Engineer: The target is a DUF4365 domain-containing protein from Cyanophyceae.

Target sequence: MMKQDMKHFIAQRAENLAVVYLSRSHNLAIEHMRADYGLDLLVTILRDNLPTGRVFGVQVQAQEGLLQDTPVEIAFHLSPQERSYLKELPFPVCALLFTMDNDMGYGKWLRYPTANQTNPYSLAQSSWRCLDELPIEQMLKEVNAWYDQKSLPAVQLENS

Starting minibinder: MSRREEAERGLRAFRRYMREEFEEALERLREKRRRRGGSEEDEELIRSLRELAEILFRKGPAGMALAMLILAKVLAQ

Predicted complex (target, then binder):
């Protein structure tokens, strides 16, 4: 079996699944990163097709097997350099992990929005949320709440 | 205030926030490079990053985020 030959296609599939999930919102501009900066997508939140000035990054990874058969700590990987890199970013970054056998998705904030996240790089499965149970609008609410706490003005949406 | 005016104010505030964060990170890079002895190449790098940021910031929020990503990568080296 040519697993190495398939890694490119698996990564592309996971990125496509991430875009499908994100595009359930009509209020995002999604940009694919072309250079190796440690993020796969950069997302700008819109209101009435106008940029609000609020962004978040997305790092996407894929796993060939089912997460449910895997110990909770091994599905998602960040190198020490990537961890150091993320600490310098002044905007939120989420991880999206997809299991390729069933296209199930899982999400976690690698940087920000939870004020109580003591180990944002924890790989324990209990710290990841199933995307089937996480409407994209909830993720956007979390991003907006984080920006609201920074006292950054944005278009008021009546739901701070 | 109209929705356009609110969006424009939000964008200006975000640009200011990102500029402050960029300049703070750039100062951390300068100090890190000074600890390694400093060089003309380090000063040229810092100047180039600032010039690049000026270009990217004009492209909007995605450009501002990209400027930070580039600087973060340099800081991690």
């Amino acid at each position: 079996m040519m697993k190495q030959d398939m890694k490119h296609f698996i990564a592309q599939r996971a990125e496509n699944l991430a875009v499908v999930y994100l595009s359930r919102s009509h209020n995002l501009a999604i940009e694919h990163m072309r250079a190796d900066y440690g993020l796969d997508l950069l997302v700008t939140i819109l209101r009435d097709n106008l940029p609000t000035g609020r962004v978040f990054g997305v790092q996407v990874q894929a796993q060939e097997g089912l997460l449910q058969d895997t110990p909770v700590e091994i599905a998602f990987h960040l190198s020490p350099q990537e961890r150091s890199y993320l600490k310098e970013l002044p905007f939120p970054v989420c991880a999206l992990l997809f299991t390729m056998d069933n296209d199930m998705g899982y999400g976690k904030w690698l940087r920000y929005p939870t004020a109580n996240q003591t180990n944002p790089y924890s790989l324990a499965q209990s710290s990841w949320r199933c995307l089937d149970e996480l409407p994209i609008e909830q993720m956007l609410k979390e991003v907006n709440a984080w920006y609201d706490q920074k006292s950054l003005p944005a278009v008021q949406l009546e739901n701070s | 205030m109209s929705r356009r005016e609110e969006a424009e104010r939000g964008l200006r505030a975000f640009r200011r926030y990102m500029r402050e964060e960029f300049e703070e990170a750039l100062e951390r890079l300068r100090e890190k490079r000074r600890r390694r002895g400093g060089s003309e190449e380090d000063e040229e790098l810092i100047r180039s990053l600032r010039e690049l940021a000026e270009i990217l910031f004009r492209k909007g929020p995605a450009g501002m985020a990209l400027a930070m990503l580039i600087l973060a990568k340099v800081l991690a080296q």

Analyst: All structures and binding effects discussed here are computed, not measured.

Engineer: What does L75Y, in the binder's third helix, do?

Analyst: Predicted binding is reduced. Tyr75 rests against the target's Glu88, as the leucine does, but the binder's Ala72 loses touch with Glu88 and its Lys73 with the target's Tyr85. The larger ring may disturb how this end of the helix sits. The starting design remains the incumbent.

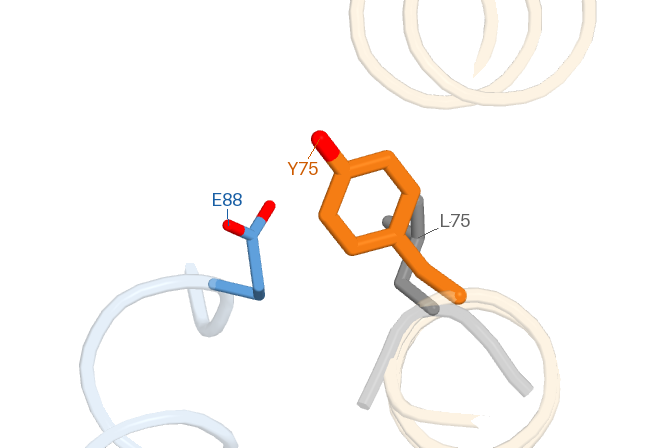
L75Y beside the target's Glu88, with the old side chain gray, the new one orange and target residues blue. The close-ups each come from a single predicted structure, whose polar contacts are dashed; the text goes by what most predictions agree on, which may be fewer bonds.

Engineer: How about Y17R and R28K in the first helix, with K73Y in the third?

Analyst: Predicted binding is greatly reduced, and the model cannot place the binder reliably. In the incumbent, Tyr17 hydrogen-bonds to the backbone of the target's Pro90 and lies against that proline and Lys150. Binder Arg28 forms a salt bridge with target Glu88, and binder Lys73 hydrogen-bonds to the backbone of target Asp36. An arginine near Lys150 could be repelled, but the blame cannot be assigned to one mutation.

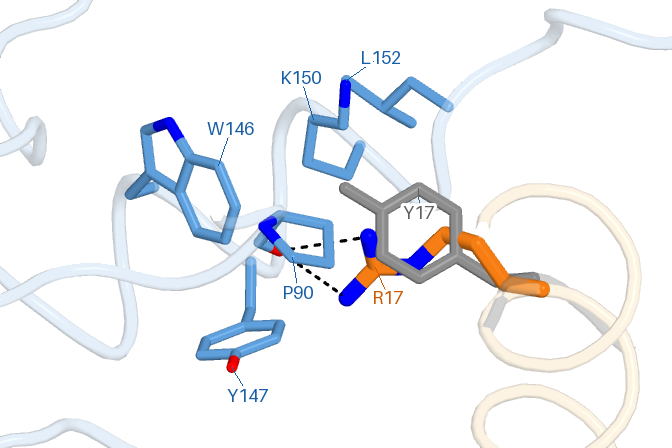
Y17R with the target's Pro90, Trp146, Tyr147 and Lys150.

Engineer: And L11I and E21L in the first helix, together with L66Y in the third?

Analyst: That design is less likely to bind, by the model. Leu11 only grazes the target's Thr52 and Gly53, whereas Ile11 settles against its Pro51. Leu21 keeps the glutamate's contact with target Pro90. Position 66 trades the target's Tyr37 for Met33, which the binder's Leu69 now reaches too. These shifts do not clearly explain the decline, and the incumbent stays.

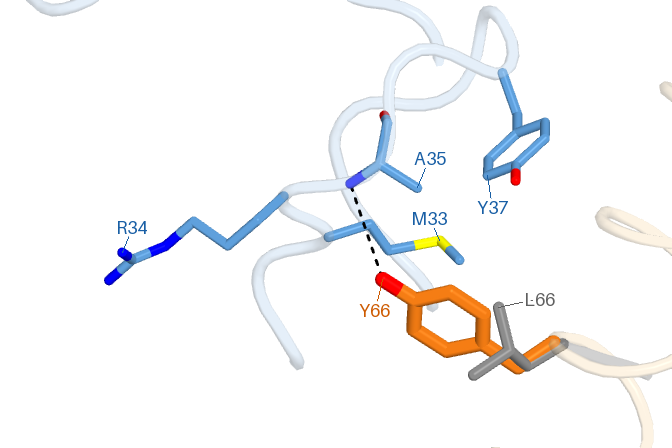
L66Y near the target's Met33 and Tyr37.

Engineer: What happens with R4M, R28M and I70L?

Analyst: The combination is predicted to be deleterious. Binder position 4 still just brushes the target's Leu50, and Leu70 meets the target's Tyr37 as the isoleucine does. The clearest difference is that uncharged Met28 cannot make the salt bridge to target Glu88. That is a plausible cause, though this trial does not isolate it.

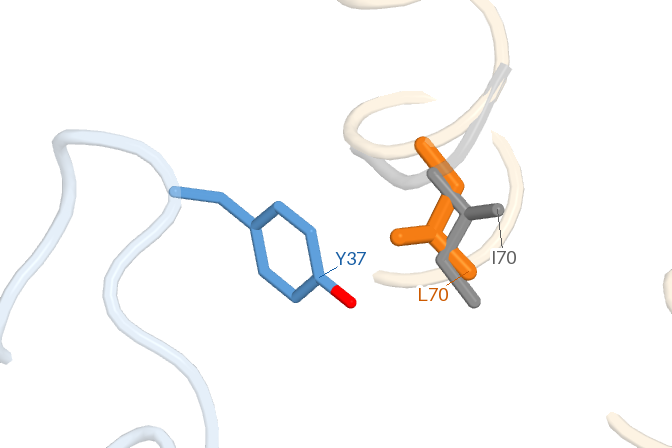
I70L next to the target's Tyr37.

Engineer: Next come E6K and F14Y in the first helix and P61S in the third.

Analyst: The binder is far less likely to bind, by the model, which finds no dependable arrangement for the complex. The incumbent's Glu6 pairs with the target's Arg47, so a lysine there could turn attraction into repulsion. Its Phe14 sits against target Gly53, Val55 and Tyr147, where an added hydroxyl might fit poorly, and its Pro61 also meets Gly53. Any of these mutations could contribute.

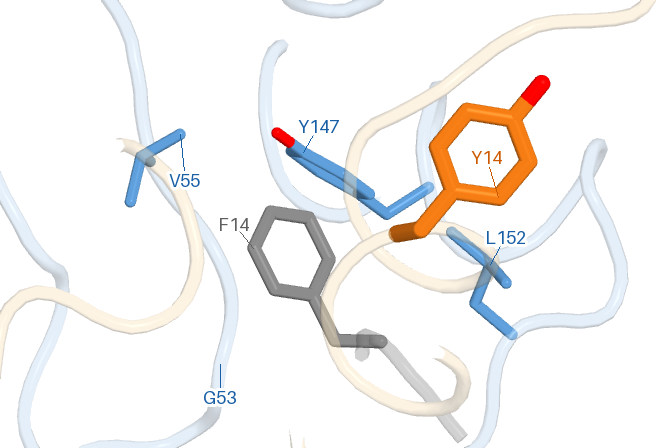
F14Y laid onto the earlier design's pose, with the target's Gly53, Val55 and Tyr147.

Engineer: What about A25V alone, in the first helix?

Analyst: Predicted binding is essentially unchanged. Ala25 has no lasting contact with the target, and valine only skims the target's Glu88. There seems to be room for the branched side chain but little for it to gain, so alanine stays.

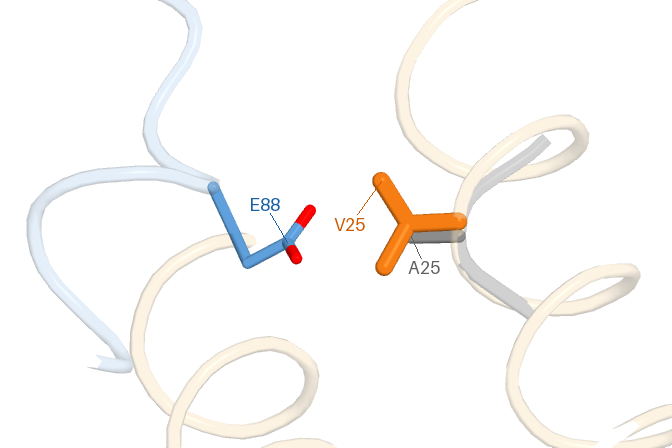
A25V near the target's Glu88.

Engineer: Does L52E, in the second helix, make a difference?

Analyst: Predicted binding is improved. Neither leucine nor glutamate at binder position 52 holds a contact with the target, so the interface does not explain the gain. An effect on the binder's own fold or surface charge is possible, but that is conjecture. The design with L52E becomes the incumbent.

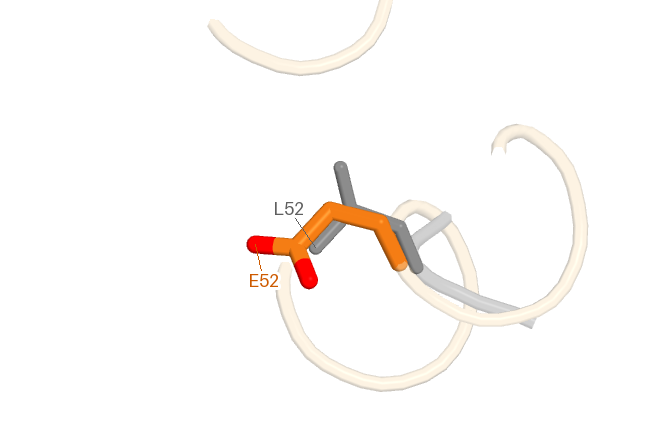
L52E, with no target residue close enough to be drawn.

Engineer: On that incumbent, how do R4H, Y17L and E21Y fare?

Analyst: Together they are predicted to be strongly deleterious. His4 makes fuller contact with the target's Leu50, and Tyr21 stays against the target's Pro90 while adding a hydrogen bond to its Lys150. Leu17, however, falls out of contact, giving up the tyrosine's hydrogen bond to the Pro90 backbone and its packing with Pro90 and Lys150. I suspect that loss outweighs the additions, although Y17L is not tested alone. None of them is kept.

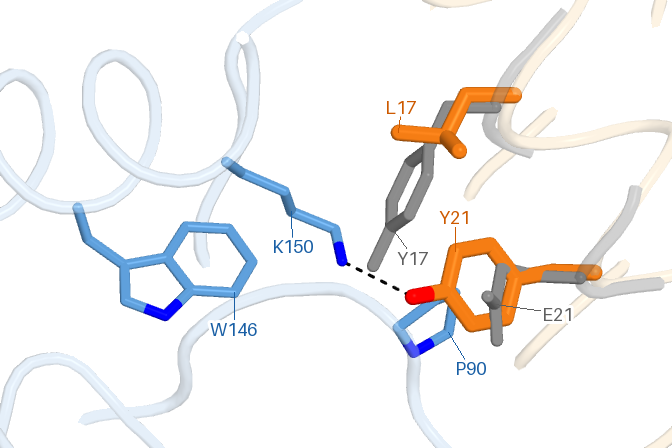
Y17L and E21Y with the target's Pro90, Trp146 and Lys150.

Engineer: What does L66K do in the third helix?

Analyst: It makes the design more likely to bind, by the model. Leu66 lies against the target's Tyr37, while Lys66 runs along its Met33 and forms a salt bridge with its Glu31. Lysine offers a hydrocarbon stem for packing and a charged tip for pairing. The earlier Tyr66 also reaches Met33, so the charge is probably what sets lysine apart. L66K joins L52E in the incumbent.

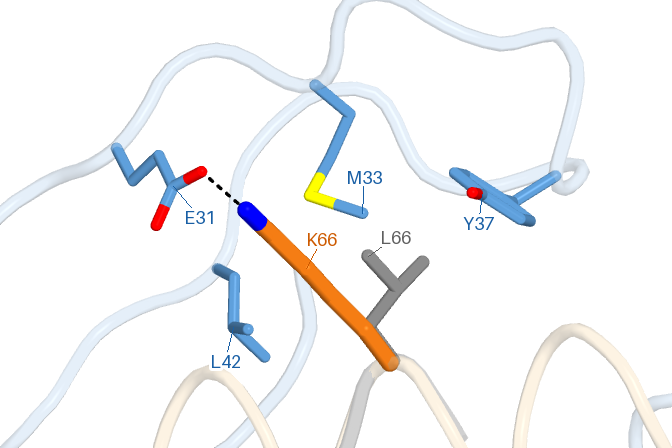
L66K among the target's Glu31, Met33, Tyr37 and Leu42.

Engineer: And R16V, in the first helix?

Analyst: It is predicted to be neutral. Neither side chain engages the target consistently, which fits the indifference to both charge and shape here. The incumbent keeps Arg16.

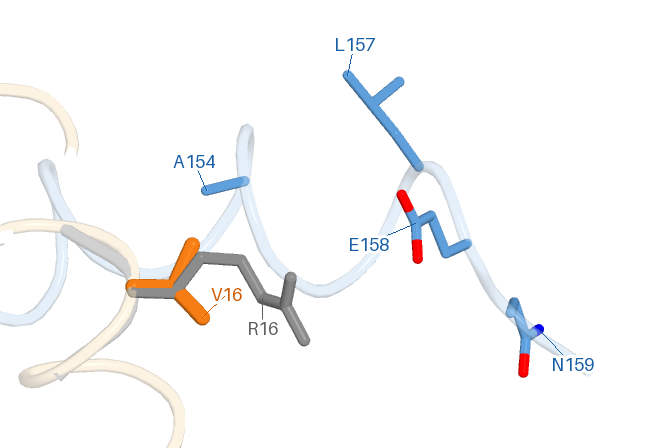
R16V with the target's Ala154, Leu157, Glu158 and Asn159.

Engineer: What is the effect of F14L, in the same helix?

Analyst: Predicted binding is reduced. Phe14 spans the target's Gly53, Val55 and Tyr147, but leucine reaches only Gly53. The binder's Arg4 also loses its contact with target Leu50, and its Glu6 loses the salt bridge with target Arg47. Hydrophobicity alone seems insufficient: the broad ring probably fills this patch and steadies the start of the helix. Phe14 stays.

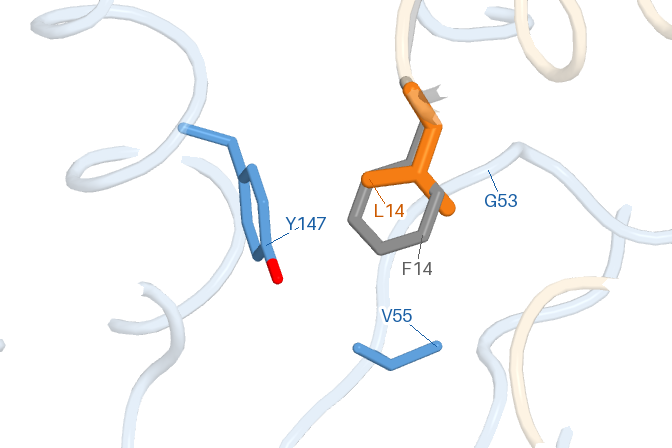
F14L against the target's Gly53, Val55 and Tyr147.

Engineer: How does K73L turn out, in the third helix?

Analyst: The design is about as likely to bind as the incumbent, by the model. Leucine gives up the lysine's contact with the target's Asp36, including the backbone hydrogen bond, but still lies against its Tyr37 and Tyr85. Either the hydrogen bond adds little or leucine's nonpolar surface compensates. Lys73 is retained.

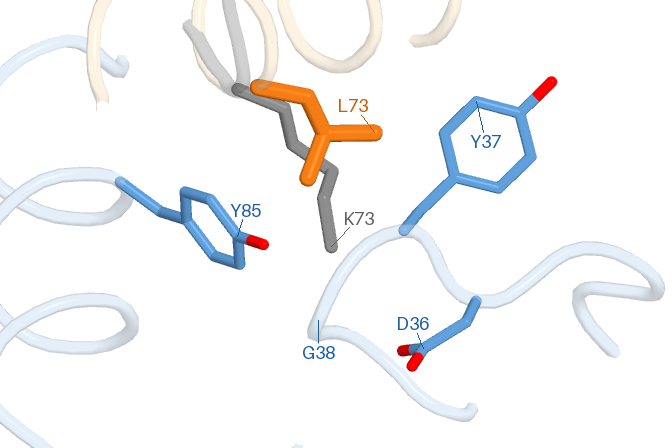
K73L with the target's Asp36, Tyr37 and Tyr85.

Engineer: Now take E43R in the second helix, with M68A and I70K in the third.

Analyst: The set is predicted to be beneficial. Position 43 stays clear of the target, Ala68 keeps the methionine's contact with target Pro90, and Lys70 keeps the isoleucine's with target Tyr37. Elsewhere, binder Phe14 gains the target's Arg54 and binder Ala72 gains its Leu89, while binder Lys73 no longer nestles against Asp36. A smaller residue at 68 might let the helix settle closer, but no mutation can take the credit alone. All three enter the incumbent.

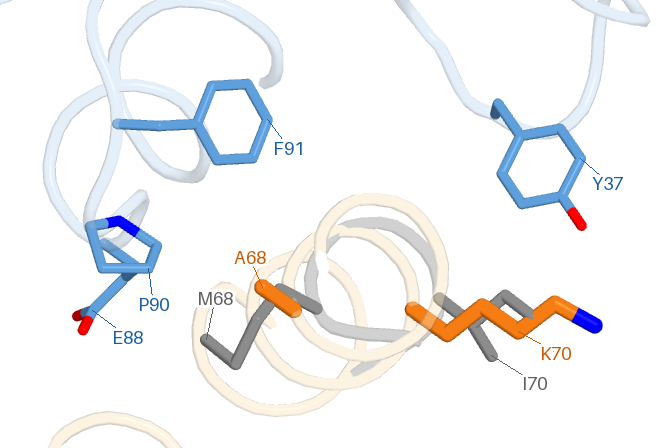
M68A and I70K with the target's Tyr37, Glu88, Pro90 and Phe91.

Engineer: What follows from E21A, in the first helix?

Analyst: Predicted binding is effectively unchanged. Alanine touches the target's Pro90 just as glutamate does, suggesting that this contact needs neither a long side chain nor a charge. The incumbent keeps Glu21.

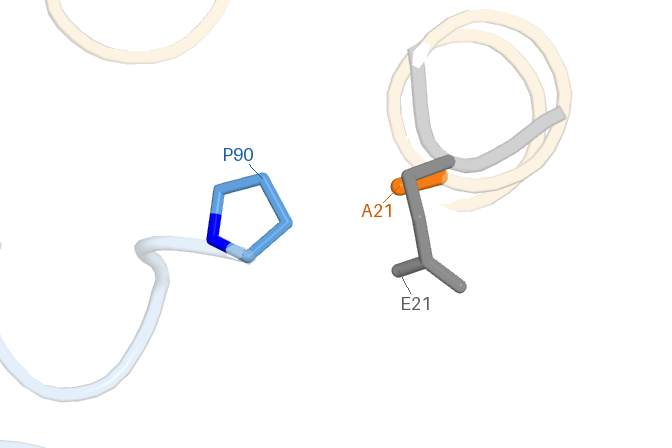
E21A beside the target's Pro90.

Engineer: What about R28V, with A65F and L69V in the third helix?

Analyst: Predicted binding drops sharply. The incumbent's Arg28 pairs with the target's Glu88 and both hydrogen-bonds to and leans on its Tyr121; valine does none of this. Phe65 adds the target's Met33, Leu39 and Gly57 to alanine's partners, Leu42 and Phe91. Val69 keeps target Tyr37 but loses Leu39, Leu89 and Phe91.

The binder's Met18 gains Phe91, yet its Phe14 loses target Arg54, its Pro61 loses target Gly53, and its Lys66 loses the salt bridge with target Glu31. The bulky ring may push the helix out of place while valine underfills the neighboring site, but the effects cannot be separated. The incumbent stays.

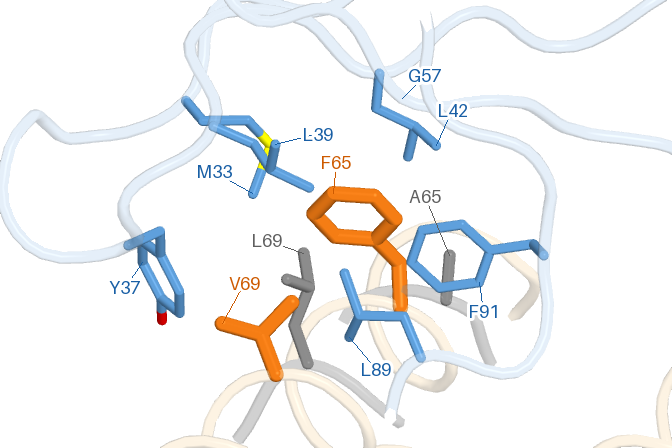
A65F and L69V among the target's Met33, Tyr37, Leu39, Leu42, Leu89 and Phe91.

Engineer: And R28S by itself?

Analyst: It leaves the design less likely to bind, by the model. Serine reaches neither Glu88 nor Tyr121 on the target, and the binder's Phe14 again loses target Arg54. This trial isolates position 28 and suggests that arginine's reach and charged, hydrogen-bonding tip matter. That agrees with the poorer predictions for the combinations containing lysine, methionine or valine there. Arg28 stays.

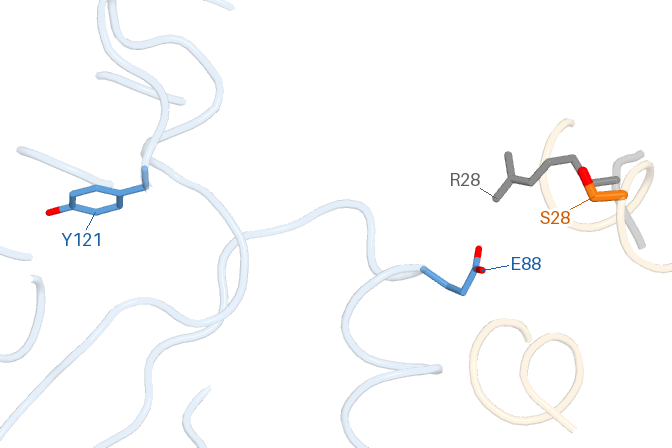
R28S with the target's Glu88 and Tyr121.

Engineer: How do R4A, P61N and L69R fare together?

Analyst: They are predicted to be severely deleterious, and the binder's position on the target becomes uncertain. In the incumbent, Arg4 contacts the target's Leu50 and Pro61 its Gly53, while Leu69 sits among its Tyr37, Leu39, Leu89 and Phe91. Putting a charge into that hydrophobic cluster is a likely problem, though the other mutations may share the blame.

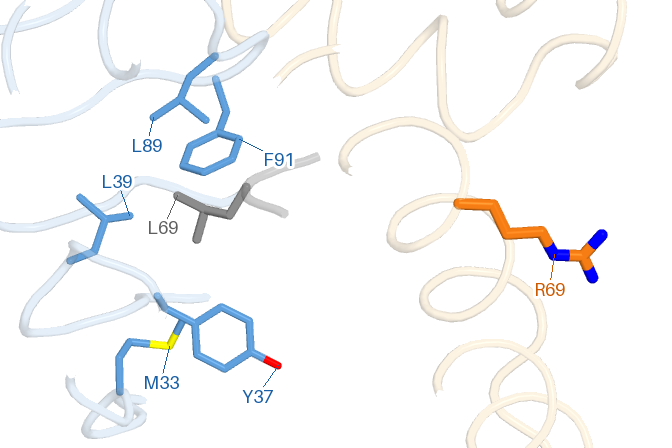
L69R laid onto the earlier design's pose, with the target's Tyr37, Leu39, Leu89 and Phe91.

Engineer: Which design comes out best overall?

Analyst: The incumbent carrying E43R, L52E, L66K, M68A and I70K. Its predicted binding is greatly improved over the start, and its interface is modelled with confidence.

Final sequence: MSRREEAERGLRAFRRYMREEFEEALERLREKRRRRGGSEEDRELIRSLREEAEILFRKGPAGMAKAALKLAKVLAQ

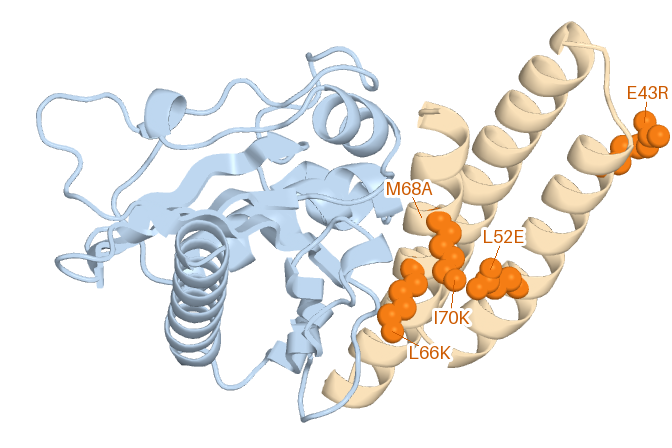
The final complex, with the target pale blue, the binder pale orange and side chains that differ from the start as orange spheres.

Engineer: So what does this target want from a binder?

Analyst: The predictions favor a hydrophobic center flanked by matched charges, presented by the first and third helices. In the center, they favor phenylalanine at binder position 14 against the target's Gly53, Val55 and Tyr147. Around it, they favor a long arginine at 28 for the target's Glu88 and Tyr121, and lysine at 66 for its Glu31 and Met33. Single mutations support each of these choices.

With support only from combined mutations, they also favor tyrosine at 17 for the target's Pro90 backbone, leucine at 69 for the cluster around its Leu39 and Phe91, and alanine at 65 and 68. The same caution applies to keeping binder Pro61 against target Gly53 and binder Glu6 opposite target Arg47. Binder positions 16, 21, 25 and 73 tolerate the single substitutions tried, and glutamate at 52 is favored for reasons the contacts leave open.

The predictions argue against shrinking Phe14 or Arg28 and against tyrosine at 75. More tentatively, they argue against bulk at 65, a charge at 69, and adding new contacts at the cost of those made by Tyr17 or Leu69.